The binder covers a patch on a Halobacteriovoraceae protein annotated as containing an organic solvent tolerance-like N-terminal domain. The patch takes in a helical stretch, the end of a strand with the loop that follows it, and a second loop from earlier in the chain. The binder is a 77-residue, three-helix miniprotein. Every structure and binding outcome here comes from prediction, and none has been measured.

Target sequence: MKKKILVPLFMSLLPFTSLMASEATILKVSKTINSKNVLHYKVEYDERTCEIRSDVFADWKMGEEDGRWKPLSESAGFIEKPLRPHSSILSGSEVIFVTESMNEFASKKIIDHEQVTVRAERDESGNCSLTNEIIIKGRRFNVTQLHSKVTIFGSVKWVEVYAEDESGKQVKMKF

Starting binder: FQYRNALRAIAGAPSPQERIRLIRAAIRFIREYARDLRAEIRAKGGNDPDLLETLRMTLDAIGRMYSLLGEALREAA

A model of the two together, with the target as the first chain:
């Protein structure tokens, strides 16, 4: 009977972390220069409860280095700082975040507001769906990717927005 | 990457060693940008005045970064 007392401890360690947290990309950001690397903004969520379990965080998907992941925090500070998410959990189903880059897009009227809302909701099939809400010209979008051409001097030549509208239709906008 | 943010970070670095690290990271990025910009200029016939001006500014930025690197290396000695 003494060895059965140790089993509960091992069971609590083994299955807990791998089954309780899933990871979802909620927004991708890329640029024409150094375009091999795509920044993924992510949340952790519990698929069973469809609840968001983390603040927003960001990882690079490194394209030509066999697609490996690299946390944004490992980038040089001047690269990392404008992209760093500042996040607040509002409920188990809603988190918000801003970045200096999104604030810049808002100031240039590419998006209406710098704040991005992330929501977890079950779809009609019962699957947990993680989406964002970004307002563009007064309309709500789930933006899958922002792709831009920017000079190193801060001049924005254009921004392409890949998104789903409120009806679920795929759209592409260019500003 | 924005050039003015790199300059700000370099100016605010707490040590010559950190400054050198930041300058070298900036040089790597700006040289990569210059390479891509030259390729774009060639693809568009070599005569786009806005791209040529951007290249001139980029090369000036590289020169400034090497100057800052020299200063930081002397401080670290």
């Amino acid at each position: 009977m003494k060895k059965k007392i140790l089993v509960p401890l091992f069971m609590s360690l083994l299955p807990f972390t791998s089954l309780m947290a899933s990871e979802a990309t909620i927004l991708k950001v890329s640029k024409t220069i150094n375009s091999k690397n795509v920044l993924h903004y992510k949340v952790e969520y519990d698929e069973r409860t469809c609840e968001i379990r983390s603040d927003v965080f960001a990882d690079w998907k490194m394209g030509e280095e066999d697609g490996r992941w690299k946390p944004l925090s490992e980038s040089a500070g001047f690269i990392e700082k404008p992209l760093r998410p500042h996040s607040s959990i509002l409920s188990g189903s809603e988190v918000i975040f801003v970045t200096e880059s999104m604030n810049e897009f808002a100031s240039k009227k590419i998006i209406d507001h710098e704040q991005v809302t992330v929501r977890a909701e079950r779809d009609e099939s019962g699957n947990c769906s993680l989406t964002n809400e970004i307002i563009i010209k007064g309309r709500r979008f789930n933006v899958t990717q922002l792709h831009s051409k920017v000079t190193i001097f801060g001049s924005v030549k254009w921004v392409e927005v890949y998104a789903e509208d409120e009806s679920g239709k795929q759209v592409k906008m260019k500003f | 990457f924005q050039y003015r943010n790199a300059l700000r970070a370099i100016a605010g670095a707490p040590s010559p060693q950190e400054r050198i690290r930041l300058i070298r990271a900036a040089i790597r990025f700006i040289r990569e940008y210059a390479r891509d910009l030259r390729a774009e200029i060639r693809a568009k016939g070599g005569n786009d005045p806005d791209l040529l001006e951007t290249l001139r500014m980029t090369l000036d930025a590289i020169g400034r970064m090497y100057s800052l690197l020299g200063e930081a290396l002397r401080e670290a000695a």

The first candidate pairs Q2N with M57R. In the starting design, Gln2 in the N-terminal loop lies against the target's Gly154, and Met57 in the third helix rests on the target's Phe153. Together the substitutions are predicted to enhance affinity, and this becomes the current lead. Asn2 only grazes target residues 152 to 154, Arg57 stays on Phe153, and the binder's Ala61 loses touch with that ring. Arginine can lay its long chain and charged tip along an aromatic face, which may help, but either mutation could be responsible.

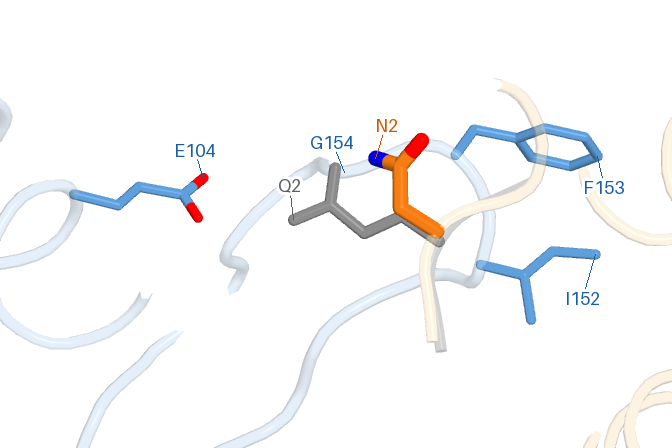
Q2N near the target's Ile152, Phe153 and Gly154, with the old side chain in gray, the new one in orange and target residues in blue. Only one of the repeated predictions is pictured each time, with dashes for its possible hydrogen bonds; the text goes by what most predictions agree on, which may be fewer bonds.

Next, R57I replaces that arginine on the target's Phe153. The modelled outcome is a less stable complex, so arginine stays. Ile57 still meets the ring, and the binder's Asn2 gains a hydrogen bond to the Phe153 backbone, but the binder's Phe29 and Ile30 both come off the target's Ile152. A short, branched side chain may seat the helices differently from a long, flexible one.

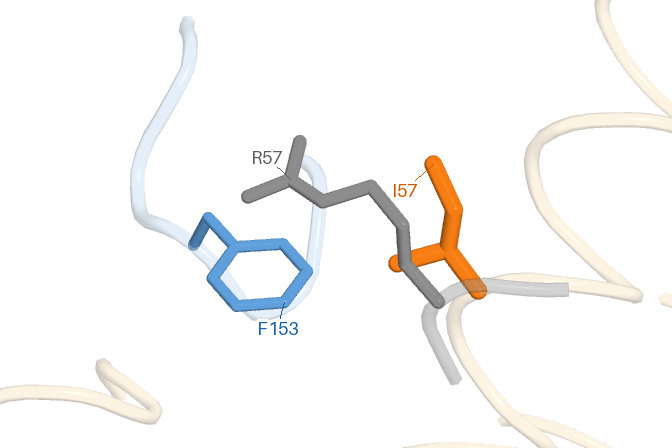
R57I beside the target's Phe153.

The following candidate combines E40Q and T58M. Glu40, in the second helix, forms a salt bridge with the target's Lys149, while Thr58, in the third, just brushes the target's Ile152 and Phe153. This variant is predicted to engage the target less strongly than the current lead and is set aside. Gln40 reduces the salt bridge to a hydrogen bond. Met58 packs against both hydrophobic residues, while the binder's Phe29 shifts from the target's Ile152 to Phe78 and Ile79. The lost charge, the added bulk or both could be at fault.

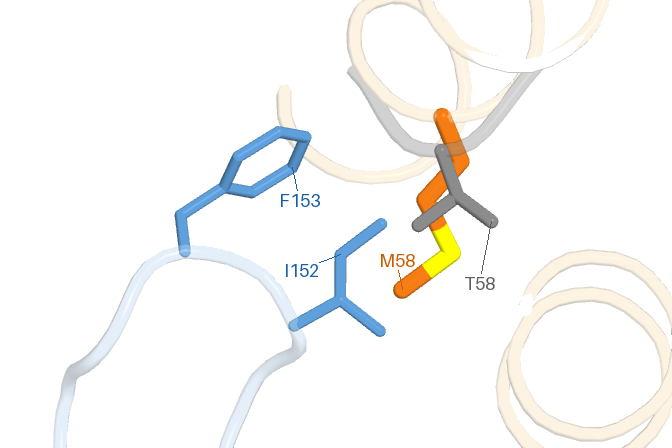
T58M with the target's Ile152 and Phe153.

E40F changes only the glutamate paired with the target's Lys149. With phenylalanine there, expected affinity is far lower, and the mutation is dropped. The model no longer places the binder with confidence, so there are no new contacts to read. Presumably a bulky, uncharged ring is a poor substitute for a carboxylate next to this lysine.

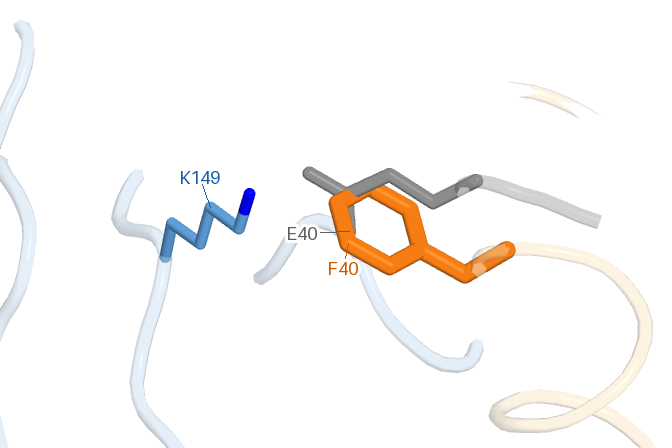
E40F laid onto the earlier design's pose, beside the target's Lys149.

Now A9W, E32Q and Y33A come together. Ala9, in the first helix, touches the target's Phe78. In the second helix, Glu32 hydrogen-bonds to the target's Asn34, and Tyr33 lies across the target's Ile33, Thr151 and Ile152. The prediction is a large improvement on the current lead, and all three are carried forward. Trp9 spreads over the target's Gly77, Phe78 and Lys81, Gln32 rests against Asn34, and Ala33 keeps only Ile33. The binder's Asp36 gains hydrogen bonds to the target's Ser35, and its Tyr3 now packs against the target's Ile152. The indole may cover more of the target helix while the smaller residue 33 lets the second helix settle, though this candidate cannot separate the effects.

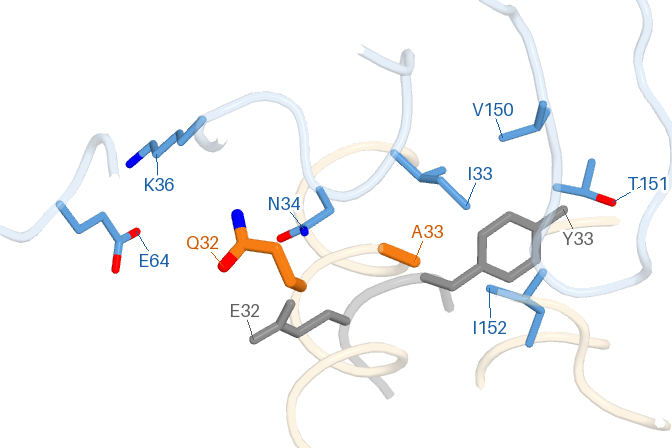
Y33A and E32Q near the target's Ile33, Asn34, Thr151 and Ile152.

A77S alters the binder's last residue, which has no steady contact with the target. The substitution is about neutral for predicted affinity and is not kept. Ser77 makes no lasting contact either, as one might expect of a free chain end. The binder's Phe1 and Phe29 pick up the target's Ile79, to no evident benefit.

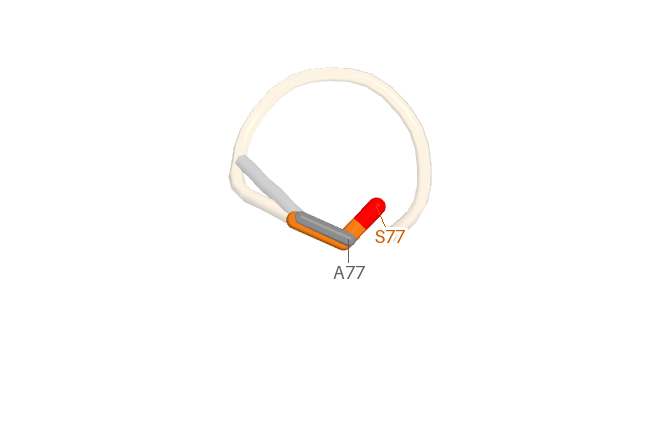
A77S, with no target residue close enough to be drawn.

The next candidate carries W9A and F29I. Trp9 covers the target's Gly77, Phe78 and Lys81, and Phe29, in the second helix, reaches the target's Ile33, Asn34 and Ile152. The computed complex is greatly destabilized, and the current lead stands. Ala9 retains only Phe78, Ile29 trades all three partners for the target's Ile79, and the binder's Asp36 lets go of the target's Ser35. Removing two aromatic side chains probably leaves too little packing, but the cost cannot be divided between them here.

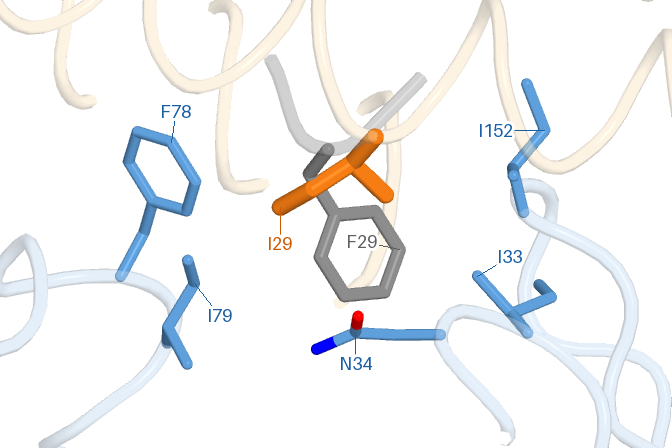
F29I among the target's Ile33, Asn34, Phe78, Ile79 and Ile152.

L22I and A33G both fall in the second helix, where Leu22 sits on the target's Phe78 and Ala33 on the target's Ile33. This variant is expected to engage the target far less strongly than the current lead, so neither is adopted. Ile22 still reaches Phe78, but Gly33 only skims the target's Ile33 and Ile152, and the binder's Asp36 again loses the target's Ser35. Glycine gives up a methyl contact and favors helices less than alanine does, while isoleucine's branching may fit less well than leucine's. Either could contribute.

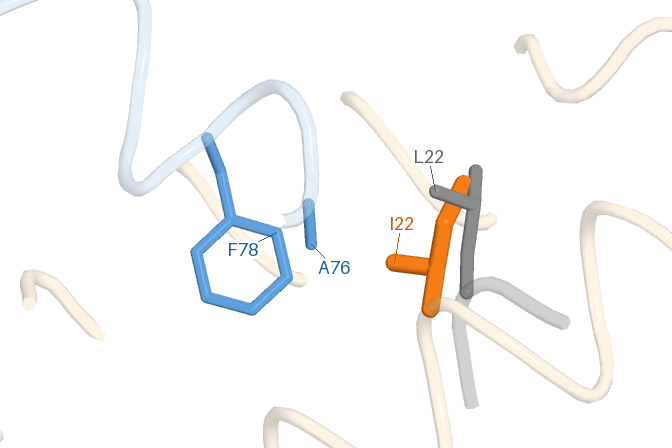
L22I beside the target's Ala76 and Phe78.

D36W replaces a second-helix aspartate that leans on the target's Ile33 and hydrogen-bonds to the Asn34 and Ser35 backbone and to the Ser35 side chain. Once tryptophan is in the sequence, predicted affinity is lower, and the aspartate stays. Trp36 keeps Ile33 but exchanges those bonds for one to the backbone of the target's Thr32. The indole may be too large to sit comfortably against this loop.

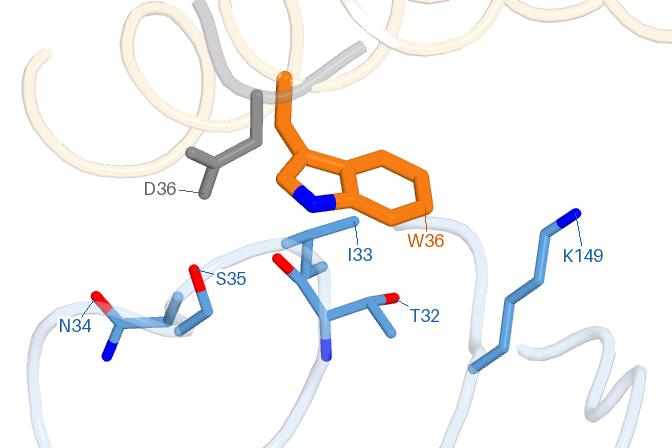
D36W with the target's Thr32, Ile33, Asn34, Ser35 and Lys149.

D36L tests the same aspartate, with its contacts to the target's Ile33, Asn34 and Ser35. The model shows essentially no change from the current lead, which is retained. Leu36 packs against Ile33 and makes no hydrogen bonds. Those bonds therefore seem dispensable, or replaceable by packing, which points to size or shape as the tryptophan's problem.

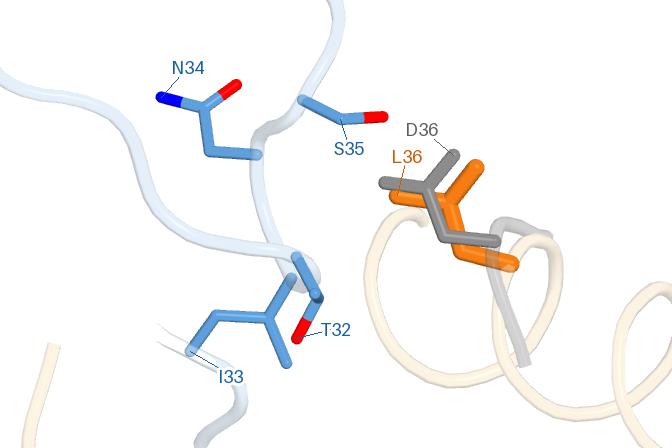
D36L with the target's Thr32, Ile33, Asn34 and Ser35.

T58N changes the third-helix threonine that lightly touches the target's Ile152 and Phe153. The substitution sharply reduces predicted affinity and is discarded. No reliable binding arrangement emerges, and so faint a contact does not explain so large a loss. Perhaps a polar amide is unwelcome beside these hydrophobic residues, or perhaps it disturbs the binder's own fold.

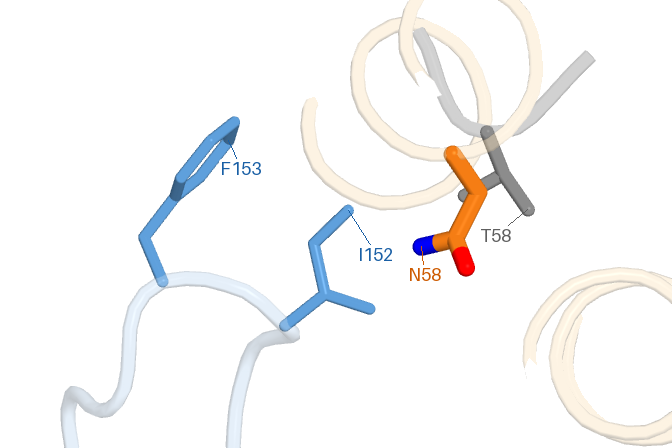
T58N near the target's Ile152 and Phe153.

The next candidate combines A6R, E40Q and L51N, one in each helix. Ala6 lies against the target's Phe78, Glu40 pairs with the target's Lys149, and Leu51 grazes that same lysine. The predicted outcome is a much less stable complex, and none is kept. Again the model cannot settle on a placement. Arginine may crowd Phe78, glutamine removes the charge pair, and asparagine may weaken the third helix, but the blame cannot be assigned.

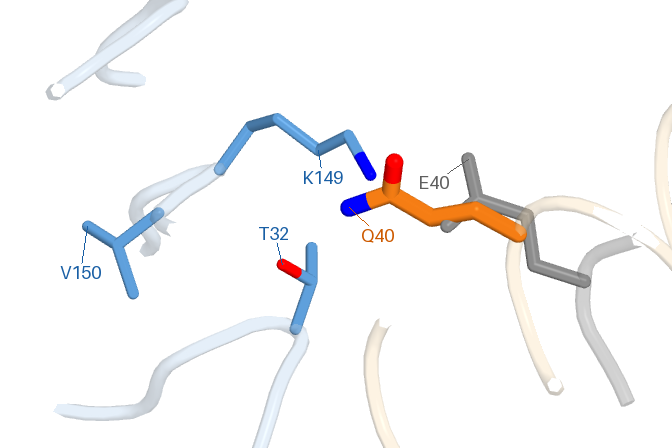
E40Q laid onto the earlier design's pose, near the target's Thr32, Lys149 and Val150.

R4A is tried with F29I. Arg4, in the first helix, has no steady target contact, whereas Phe29 spans the target's Ile33, Asn34 and Ile152. In the model this variant engages the target far less strongly than the current lead, and it goes no further. Ala4 stays clear of the target and Ile29 again moves to the target's Ile79. The binder's Ala33 and Asp36 lose the target's Ile33 and Ser35, respectively. F29I is the likelier cause, since isoleucine seems unable to bridge the two target loops, although Arg4 could matter indirectly.

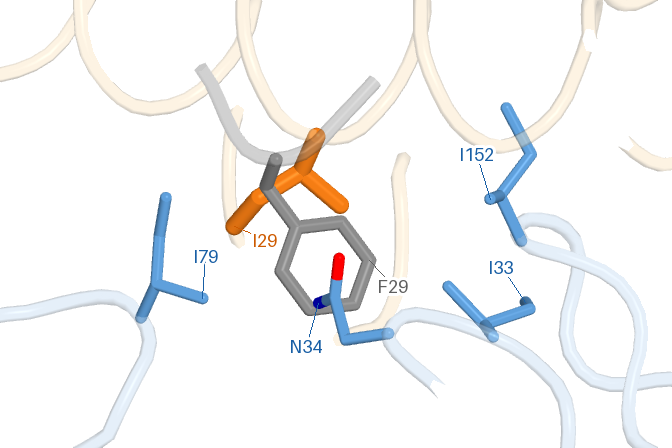
F29I among the target's Ile33, Asn34, Ile79 and Ile152.

Q32L replaces the second-helix glutamine resting on the target's Asn34. With leucine in place, computed affinity is higher, and this becomes the current lead. Leu32 keeps Asn34, while the binder's Phe29 leaves it. The binder's Asp36 turns from the target's Ser35 to hydrogen-bond with Thr32 and form a salt bridge with Lys149. Leucine's nonpolar surface and liking for helices may seat this segment better, and the extra charge pair may add to the gain.

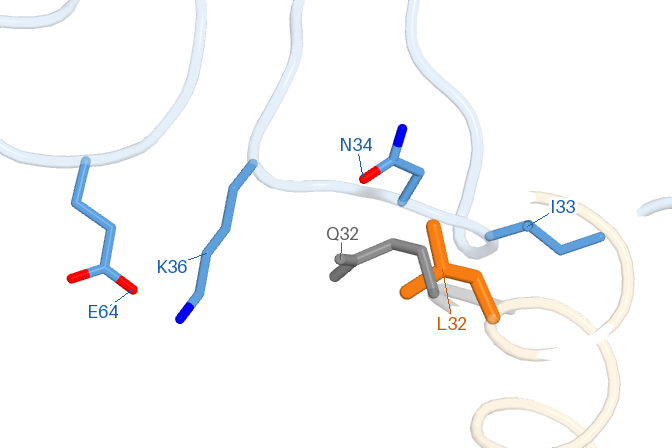
Q32L near the target's Ile33, Asn34, Lys36 and Glu64.

W9A, on its own, removes the indole lying over the target's Gly77, Phe78 and Lys81. The prediction is a regression from the current lead, so tryptophan stays. Ala9 touches only Phe78. This isolates a contribution from Trp9, probably because its flat ring can lie over a glycine and against the lysine's aliphatic chain. The loss is milder than when F29I accompanied it, consistent with Phe29 mattering too.

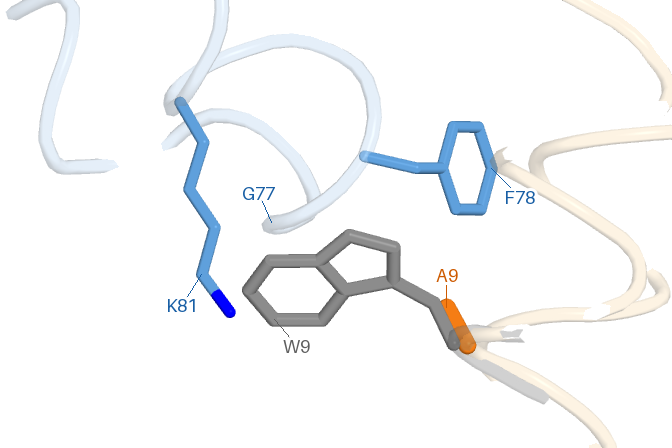
W9A with the target's Gly77, Phe78 and Lys81.

The best design is the Q32L candidate, which differs from the start by Q2N, A9W, E32L, Y33A and M57R. It is predicted to bind far better than the starting design, with a confidently modelled interface.

Final binder: FNYRNALRWIAGAPSPQERIRLIRAAIRFIRLAARDLRAEIRAKGGNDPDLLETLRRTLDAIGRMYSLLGEALREAA

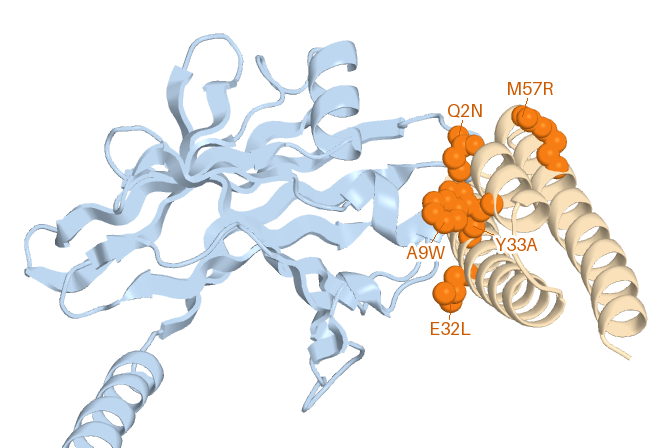
The whole final complex, with the target in pale blue, the binder in pale orange and the side chains that differ from the start as orange spheres.

On the target helix, the predictions favor nonpolar cover for Phe78 from the binder's Phe1, Ala6 and Leu22, with a broad aromatic at binder position 9 reaching on to Gly77 and Lys81. The target's Ile152 is enclosed by the binder's Phe1, Tyr3, Phe29 and Ile30, and Tyr3 adds a backbone hydrogen bond to it. Over the target's Phe153, binder position 57 does better with arginine than isoleucine. Against the target's Ile33 and Asn34, the favored binder arrangement is phenylalanine at 29, leucine at 32, alanine at 33 and a modest side chain at 36. The target's Lys149 appears to want an acid at binder position 40, joined in the final design by Asp36.

The predictions argue against phenylalanine at 40, tryptophan at 36, asparagine at 58 and alanine at 9. Isoleucine at 22 or 29, glycine at 33, glutamine at 40, methionine at 58, arginine at 6 and asparagine at 51 also call for caution, though each fared badly only alongside other mutations.